# Nanobody mutants against a peptidase inhibitor family I36 protein

Target, a peptidase inhibitor family I36 protein from Streptosporangiaceae: MKQAASSCPSGEICLWREKNYNGVPWRWSPSDGTRALPRNMLNHVYSFYASASGCFIDSGGERRRVSPGHFSRVYNTNFGTKVDTIAPFC
Starting nanobody, the first reference, numbered sequentially along the chain: QVQLVESGGGLVQAGGSLRLSCAASGFPLRDYAAHWYRQAPGKEREWVAAIVIVYDKTHYADSVKGRFTISRDNAKNTVYLQMNSLKPEDTAVYYCNVEGEFQTDEEEEYWGQGTQVTVSA

A model of the two together, with the target as the first chain:
């Protein structure tokens, strides 16, 4: 089964605490506005799939632009260990 | 040696069609996502379309939805952008961008040189 493709509907960005899209993702849409990640996701975005544009932001204000079609099965060696906020615009 | 080579740009009348190609060498595209971006003079680069090859999933900007189709040919290690119903506002340099599923290193992001598309009234 294509977990990332089937579990992240158009217009959303899906974040997983675990690598390889394991578990139930936290879903966010640009229409939700700027949001702090849930406590269990802070600095722990280990995989993601983007079906919308957005911006990952850390506590120091460093930003990572995300476009539809961006993905990582292993984001824990990248910005995923830093990110605490997601926003519609970088 | 890793390369992306874009081709297929040119001058076309409004309402016409062009097919852009982005051929990859030195790595297989099947594990990657490919994007098309465009940049008109004096404007910021604009995302156009994406194909996540491993999941066969496509995404389009609202401005091109219904007119452009992104596709791939894995045997030729090539991604295509079929552009129909072209408008003068589609005039831009089109860039192919390929990113790995794993973004631990900015160096795994690859860009082509760009191909000019000019749409005359």
């Amino acid at each position: 089964m294509k977990q990332a493709a089937s579990s992240c509907p158009s217009g959303e960005i899906c974040l997983w605490r675990e690598k390889n899209y394991n578990g139930v993702p936290w879903r966010w849409s640009p229409s939700d506005g700027t949001r702090a990640l849930p406590r269990n996701m802070l600095n722990h975005v280990y995989s993601f799939y983007a079906s919308a544009s957005g911006c990952f932001i850390d506590s120091g204000g460093e930003r990572r632009r995300v476009s539809p079609g961006h993905f990582s099965r292993v984001y824990n060696t990248n910005f995923g260990t830093k990110v605490d906020t997601i926003a519609p615009f970088c | 040696q890793v390369q992306l080579v874009e081709s297929g740009g040119g001058l076309v009348q409004a309402g016409g069609s062009l097919r852009l190609s982005c051929a990859a060498s030195g790595f297989p595209l099947r594990d990657y996502a490919a994007h098309w971006y465009r940049q008109a003079p004096g404007k910021e680069r604009e995302w156009v379309a994406a194909i996540v090859i491993v999941y066969d999933k496509t995404h389009y900007a609202d401005s091109v939805k219904g007119r452009f189709t992104i596709s791939r040919d894995n045997a030729k290690n090539t991604v295509y952008l079929q552009m129909n119903s072209l408008k003068p506002e589609d005039t831009a340099v089109y860039y192919c961008n390929v990113e790995g599923e794993f973004q631990t290193d900015e160096e795994e992001e690859y860009w082509g040189q760009g191909t000019q598309v000019t749409v005359s009234a």

The structures here are computed models, and the effects on binding are estimates drawn from them, not laboratory measurements.

## Val52Trp + Tyr55Leu

Compared with the reference, Val52Trp + Tyr55Leu was predicted to reduce affinity for the target greatly, so the reference stayed as it was. Both residues sit in CDR2. Val52 had lain against target Tyr49, Gly69 and Phe71, and Tyr55 against target Lys2, Ala5, Tyr21 and Tyr49. The mutant gave no trustworthy pose, so its new contacts cannot be read. Leu55 lacks the aromatic ring of Tyr, which may have contributed, but the two mutations were not separated.

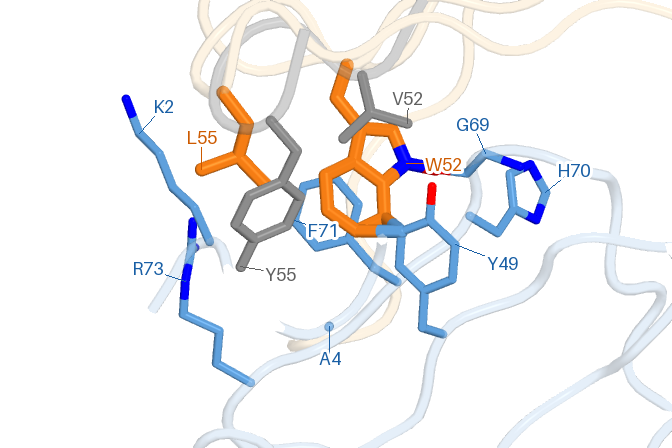
Val52Trp and Tyr55Leu in close-up, with old side chains in gray, new ones in orange and target residues, including Tyr49, Gly69 and Phe71, in blue. The close-ups each come from a single predicted structure, whose polar contacts are dashed; the text follows the consensus of the predictions, so the two can differ.

## Lys57Arg + Phe102Met

The Lys57Arg + Phe102Met mutant was set against the reference, and its predicted binding was indistinguishable. The reference was kept. In CDR2, the Lys57 side chain had hydrogen-bonded to the backbone of target Cys8 and rested on Tyr49. Arg57 kept both contacts and added hydrogen bonds to the Ser6 backbone and to Ser51. In CDR3, Phe102 had only grazed target Phe71 and Ser72, whereas Met102 packed against Phe48, His70 and Tyr75 and made backbone hydrogen bonds to Phe71 and Ser72. The contacts do not explain why these additions brought no predicted gain.

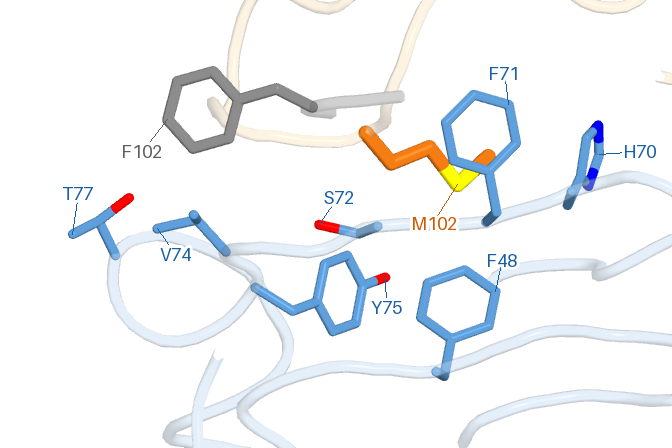
Phe102Met in close-up, with target Phe48, His70, Phe71, Ser72 and Tyr75 among the residues drawn.

## Glu99Leu + Thr104Gly

The Glu99Leu + Thr104Gly mutant was judged likely to bind the target more avidly than the reference, and it became the new reference. Both positions are in CDR3. Glu99 had hydrogen-bonded to target His70; Leu99 packed against the same residue instead. Thr104 had barely reached target Asn78, while Gly104 formed a backbone-to-backbone hydrogen bond with Phe79. The unchanged Phe102 also gained a backbone hydrogen bond to Ser72. Having no side chain, Gly104 may have let the two backbones come together, but the share of each mutation is unknown.

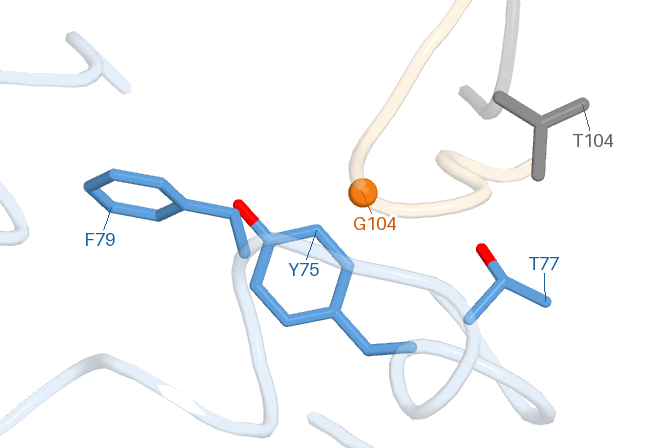
Thr104Gly in close-up, with the old binder laid onto the new pose and target Tyr75, Thr77 and Phe79 drawn.

## Ala33His + Tyr55Met + His59Gln

Introduced into the binder, Ala33His + Tyr55Met + His59Gln gave a predicted affinity that was badly compromised, and the reference was retained. Ala33, in CDR1, had only brushed target Gly69 and Phe71. In CDR2, Tyr55 had packed against target Ala5, Tyr21, Tyr49 and Phe71 and hydrogen-bonded to Tyr21, while His59 had hydrogen-bonded to Tyr49 and touched Ser51 and Pro68. No dependable pose emerged for the mutant. Met55 has neither the ring nor the hydroxyl of Tyr, a possible factor among three.

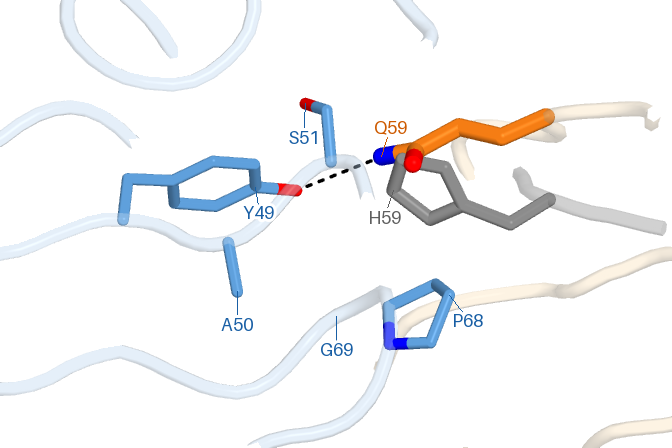
His59Gln in close-up, with target Tyr49, Ala50, Ser51, Pro68 and Gly69 drawn.

## Val52Pro + Phe102Tyr

For the binder carrying Val52Pro + Phe102Tyr, association with the target was predicted to be strongly disfavored relative to the reference, which remained in place. Val52 had packed against target Tyr49, Gly69 and Phe71. Phe102 had by now settled against target Phe48, His70 and Tyr75, with backbone hydrogen bonds to Phe71 and Ser72. The mutant's placement was too uncertain to show what replaced these contacts. Tyr102 would keep the ring but add a polar hydroxyl, which may suit the site less well; the effect of Pro52 could not be told apart from it.

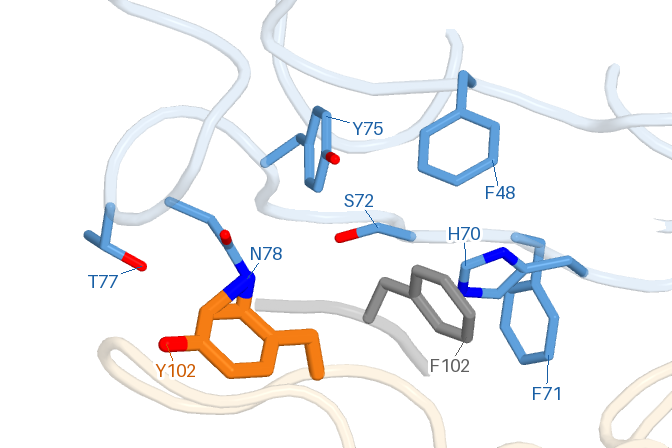
Phe102Tyr in close-up, with target Phe48, His70, Phe71, Ser72 and Tyr75 among the residues drawn.

## Lys57Tyr + Leu99Thr + Glu101Ile

The Lys57Tyr + Leu99Thr + Glu101Ile mutant was predicted to engage the target far less strongly than the reference did, and it was not carried forward. Lys57 had held the Cys8 backbone and rested on Tyr49, and Leu99 had packed against His70. Glu101, in CDR3, had touched target Phe71, hydrogen-bonded to the Arg73 backbone and formed a salt bridge with Arg73. The model offered no reliable pose to compare. Thr99 is smaller and more polar than Leu, which may have weakened the contact with His70, but three mutations were made at once.

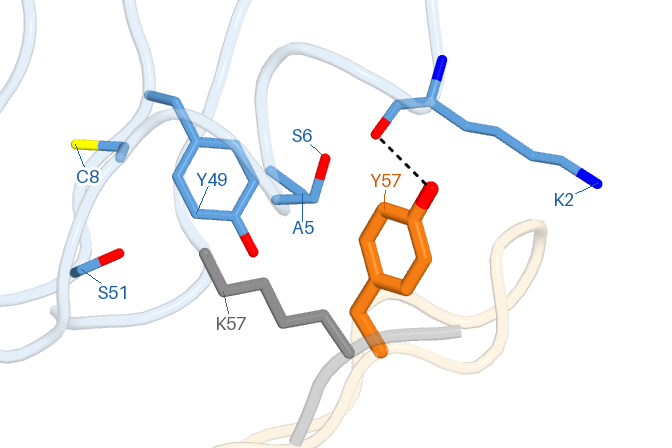
Lys57Tyr in close-up, with target Lys2, Ala5, Ser6, Cys8, Tyr49 and Ser51 drawn.

## His35Asn + Ala50Asn

Compared with the reference, His35Asn + Ala50Asn was predicted to reduce affinity for the target greatly, and the reference stood. His35, in CDR1, had lightly touched target Pro68, Gly69 and His70, and Ala50, in CDR2, had sat close to Pro68. With no credible pose for the mutant, the fate of these contacts is unknown. Asn50 is larger and more polar than Ala, which may have been unwelcome beside Pro68, though His35Asn could equally have been responsible.

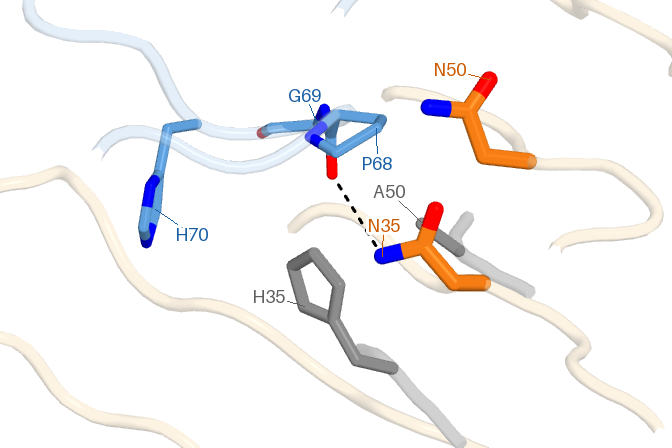
His35Asn and Ala50Asn in close-up, with target Pro68, Gly69 and His70 drawn.

## Val54Gln + Phe102His

The Val54Gln + Phe102His mutant was set against the reference, and its predicted binding was inferior. The reference was kept. Val54, in CDR2, had packed against target Phe71, which Gln54 only skimmed. His102 held no lasting contact, so the packing of Phe102 on Phe48, His70 and Tyr75 and its backbone hydrogen bonds were all lost. The neighboring Tyr55 also came away from Tyr21 and Phe71. Both new side chains are more polar than the old ones, a likely disadvantage at these contacts.

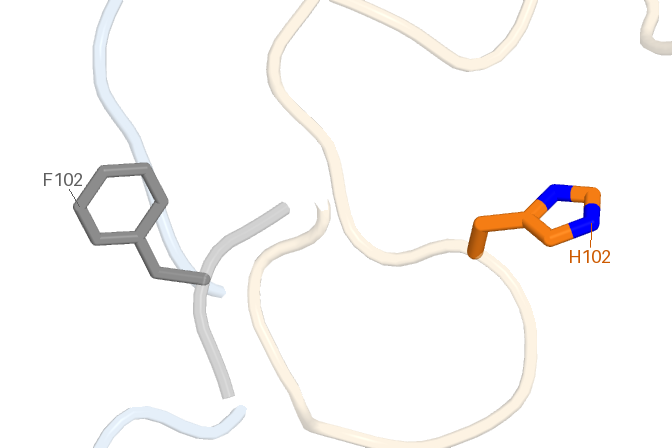
Phe102His in close-up, with the old binder laid onto the new pose and no target residue close enough to be drawn.

## Ala33Asn + Phe102Asn

The Ala33Asn + Phe102Asn mutant was judged likely to bind the target far less avidly than the reference, which was left unchanged. Ala33 had made only slight contact with target Gly69 and Phe71, whereas Phe102 had packed against Phe48, His70 and Tyr75 and hydrogen-bonded through its backbone to Phe71 and Ser72. The mutant's pose could not be trusted. Asn102 is polar and has no aromatic ring, so it probably could not replace the packing of Phe, but Ala33Asn may also have done harm.

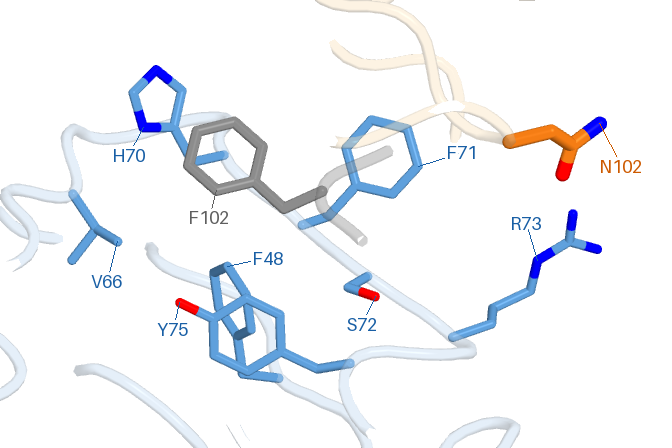
Phe102Asn in close-up, with the mutant laid onto the earlier design's pose and target Phe48, Val66, His70, Phe71 and Tyr75 among the residues drawn.

## Tyr55Lys + Leu99Val

Introduced into the binder, Tyr55Lys + Leu99Val gave a predicted affinity that was severely compromised, and the reference was retained. Tyr55 had packed against target Ala5, Tyr21, Tyr49 and Phe71 and hydrogen-bonded to Tyr21; Leu99 had covered His70. Neither new side chain could be placed with confidence. Lys55 puts a charged, flexible chain where an aromatic ring had been, a plausible cause, though Val99 is also smaller than Leu.

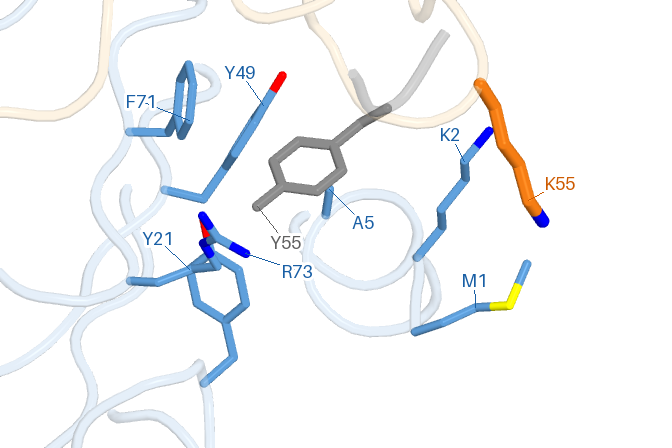
Tyr55Lys in close-up, with the mutant laid onto the earlier design's pose and target Met1, Ala5, Tyr21, Tyr49 and Phe71 among the residues drawn.

## Phe102Arg + Gln103Glu

For the binder carrying Phe102Arg + Gln103Glu, association with the target was predicted to be disfavored relative to the reference, which was kept. Arg102 preserved the backbone hydrogen bonds to Phe71 and Ser72, and its side chain added hydrogen bonds to His70 and the Arg65 backbone. It lost the packing of Phe102 on Phe48, His70 and Tyr75. Glu103 kept the backbone hydrogen bond to Thr77 and gained contact with Val74. Elsewhere, Lys57 gained a hydrogen bond to Ser51, and Asp105 a salt bridge with Arg64 and a hydrogen bond to Asn78. The loss of aromatic packing may have outweighed these polar gains.

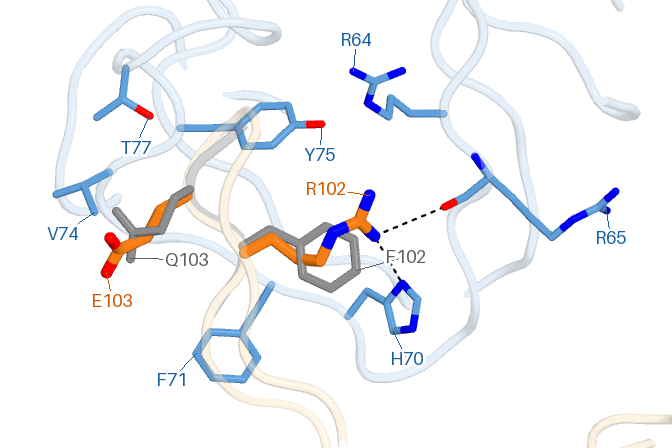
Phe102Arg and Gln103Glu in close-up, with target Arg65, His70, Phe71, Val74 and Thr77 among the residues drawn.

## Tyr55Arg + Leu99Tyr

The Tyr55Arg + Leu99Tyr mutant was predicted to engage the target far less strongly than the reference did, so nothing was carried forward. The contacts at stake were those of Tyr55 with Ala5, Tyr21, Tyr49 and Phe71, and that of Leu99 with His70. The mutant yielded no usable pose. Arg55 is long and charged and lacks the ring of Tyr, which may have counted against it; Tyr99, bulkier than Leu, cannot be excluded.

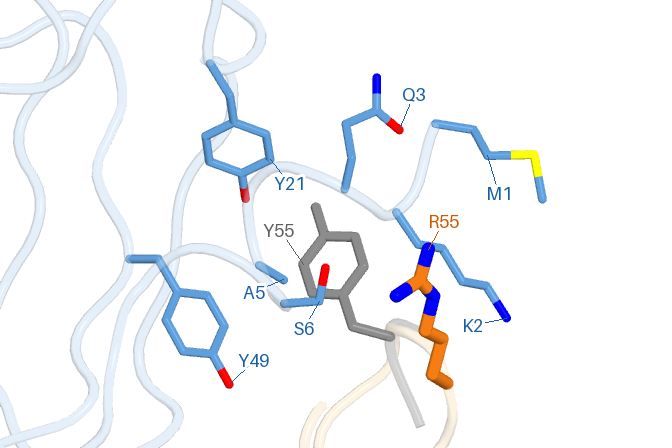
Tyr55Arg in close-up, with the mutant laid onto the earlier design's pose and target Met1, Lys2, Ala5, Tyr21 and Tyr49 among the residues drawn.

## Val52Ile + Tyr55Ser

Compared with the reference, Val52Ile + Tyr55Ser was predicted to reduce affinity for the target greatly, and the reference did not change. Val52 had packed against Tyr49, Gly69 and Phe71, beside the broader contact made by Tyr55. Again, the model was too unsure to show new contacts. Ser55 is too small to fill the space of a Tyr side chain, which may explain much of the loss, although Ile52 was not tested alone.

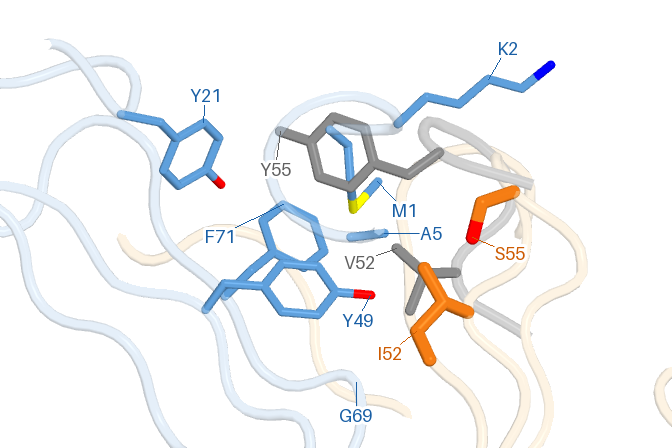
Val52Ile and Tyr55Ser in close-up, with target Ala5, Tyr21, Tyr49, Gly69 and Phe71 among the residues drawn.

## Tyr55Ile + Gly104Leu

The Tyr55Ile + Gly104Leu mutant was set against the reference, and its predicted binding was inferior. The reference was kept. Ile55 packed only against Ser6 and Tyr49, giving up Ala5, Tyr21 and Phe71. Leu104 rested on Arg64 and Phe79 but lost the backbone pairing with Phe79. Phe102 gained contact with Val66 and lost its backbone hydrogen bond to Ser72. Ile55 is apolar but not aromatic, and probably covered less of the site than Tyr; Leu104 may have added to the loss.

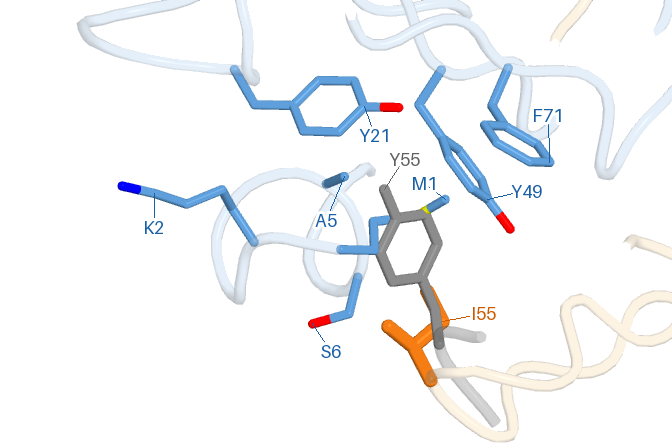
Tyr55Ile in close-up, with target Ala5, Ser6, Tyr21, Tyr49 and Phe71 among the residues drawn.

## Lys57Ile + Gln103Arg

The Lys57Ile + Gln103Arg mutant was judged likely to bind the target more avidly than the reference, and it became the new reference. Ile57 gave up the hydrogen bond to the Cys8 backbone but packed against Ala5, Ser6 and Tyr49. Arg103 touched Val74 and strengthened the backbone hydrogen bonding with Thr77. Tyr55 gained contact with Met1 and a backbone hydrogen bond to Lys2. The apolar Ile57 may suit Ala5 and Tyr49 better than a charged Lys, but the two mutations share the credit.

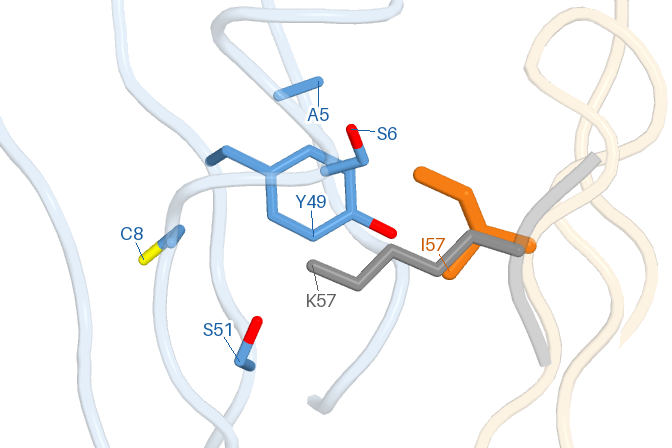
Lys57Ile in close-up, with target Ala5, Ser6, Cys8, Tyr49 and Ser51 drawn.

## Pro28Thr + Gly100Leu + Glu108Val

Introduced into the binder, Pro28Thr + Gly100Leu + Glu108Val gave a predicted affinity that was improved, and this mutant replaced the reference. Position 28 is in CDR1, the other two in CDR3. None of the new side chains held a steady contact with the target; of the old ones, only Gly100 had come near it, at Phe71. Gly104 gained a backbone hydrogen bond to Arg64, while Glu101 lost its contact with Phe71 and both its hydrogen bond and salt bridge to Arg73. The contacts do not account for the gain.

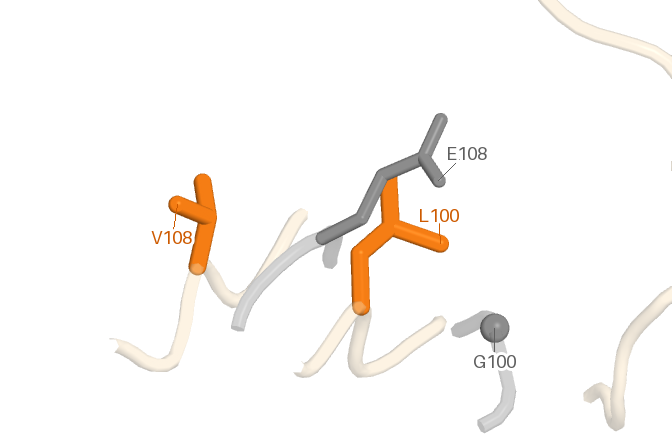
Gly100Leu and Glu108Val in close-up, with no target residue close enough to be drawn.

## The final design

This last reference was the best design overall, predicted to bind far better than the starting nanobody. It carries Pro28Thr, Lys57Ile, Glu99Leu, Gly100Leu, Gln103Arg, Thr104Gly and Glu108Val.

Final nanobody: QVQLVESGGGLVQAGGSLRLSCAASGFTLRDYAAHWYRQAPGKEREWVAAIVIVYDITHYADSVKGRFTISRDNAKNTVYLQMNSLKPEDTAVYYCNVLLEFRGDEEVEYWGQGTQVTVSA

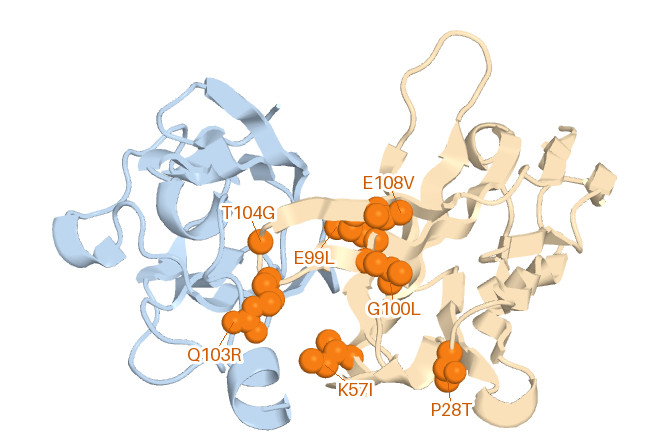
The whole final complex, with the target in pale blue, the binder in pale orange and the side chains that differ from the start as orange spheres.

## What this target wants from a binder

The predictions favor an aromatic, largely apolar CDR2. Tyr55 is the clearest case: it reaches target Met1, Lys2, Ala5, Tyr21, Tyr49 and Phe71, and all six replacements tried (Leu, Met, Lys, Arg, Ser and Ile) came in weaker mutants, though always alongside another mutation. Val52 and Val54 cover Phe71, and no replacement at either fared well. At position 57, Ile came with a gain, Arg was neutral and Tyr appeared in a failed mutant. His59, bonded to Tyr49, is best kept, on the evidence of one combined trial.

In CDR3, the predictions favor Leu99 against His70; Thr, Val and Tyr there all accompanied large losses. Phe102 is better left alone than made polar, although Met matched it in the starting design and its contacts do not feature in the final interface. Gly104 suits the backbone pairing with Phe79. Arg103 pairs with Asn76 and Thr77 through its backbone, but its charge lies close to target Lys19. Acidic residues suit the far end of the loop, where Glu107 forms a salt bridge with Arg64 and Asp105 bonds to Asn78. The salt bridge from Glu101 to Arg73 seems dispensable.

What the predictions advise against is a charged or small polar residue at 55, a polar one at 54 or 102, and, more tentatively, a larger polar one at 33 or 50, near Gly69 and Pro68.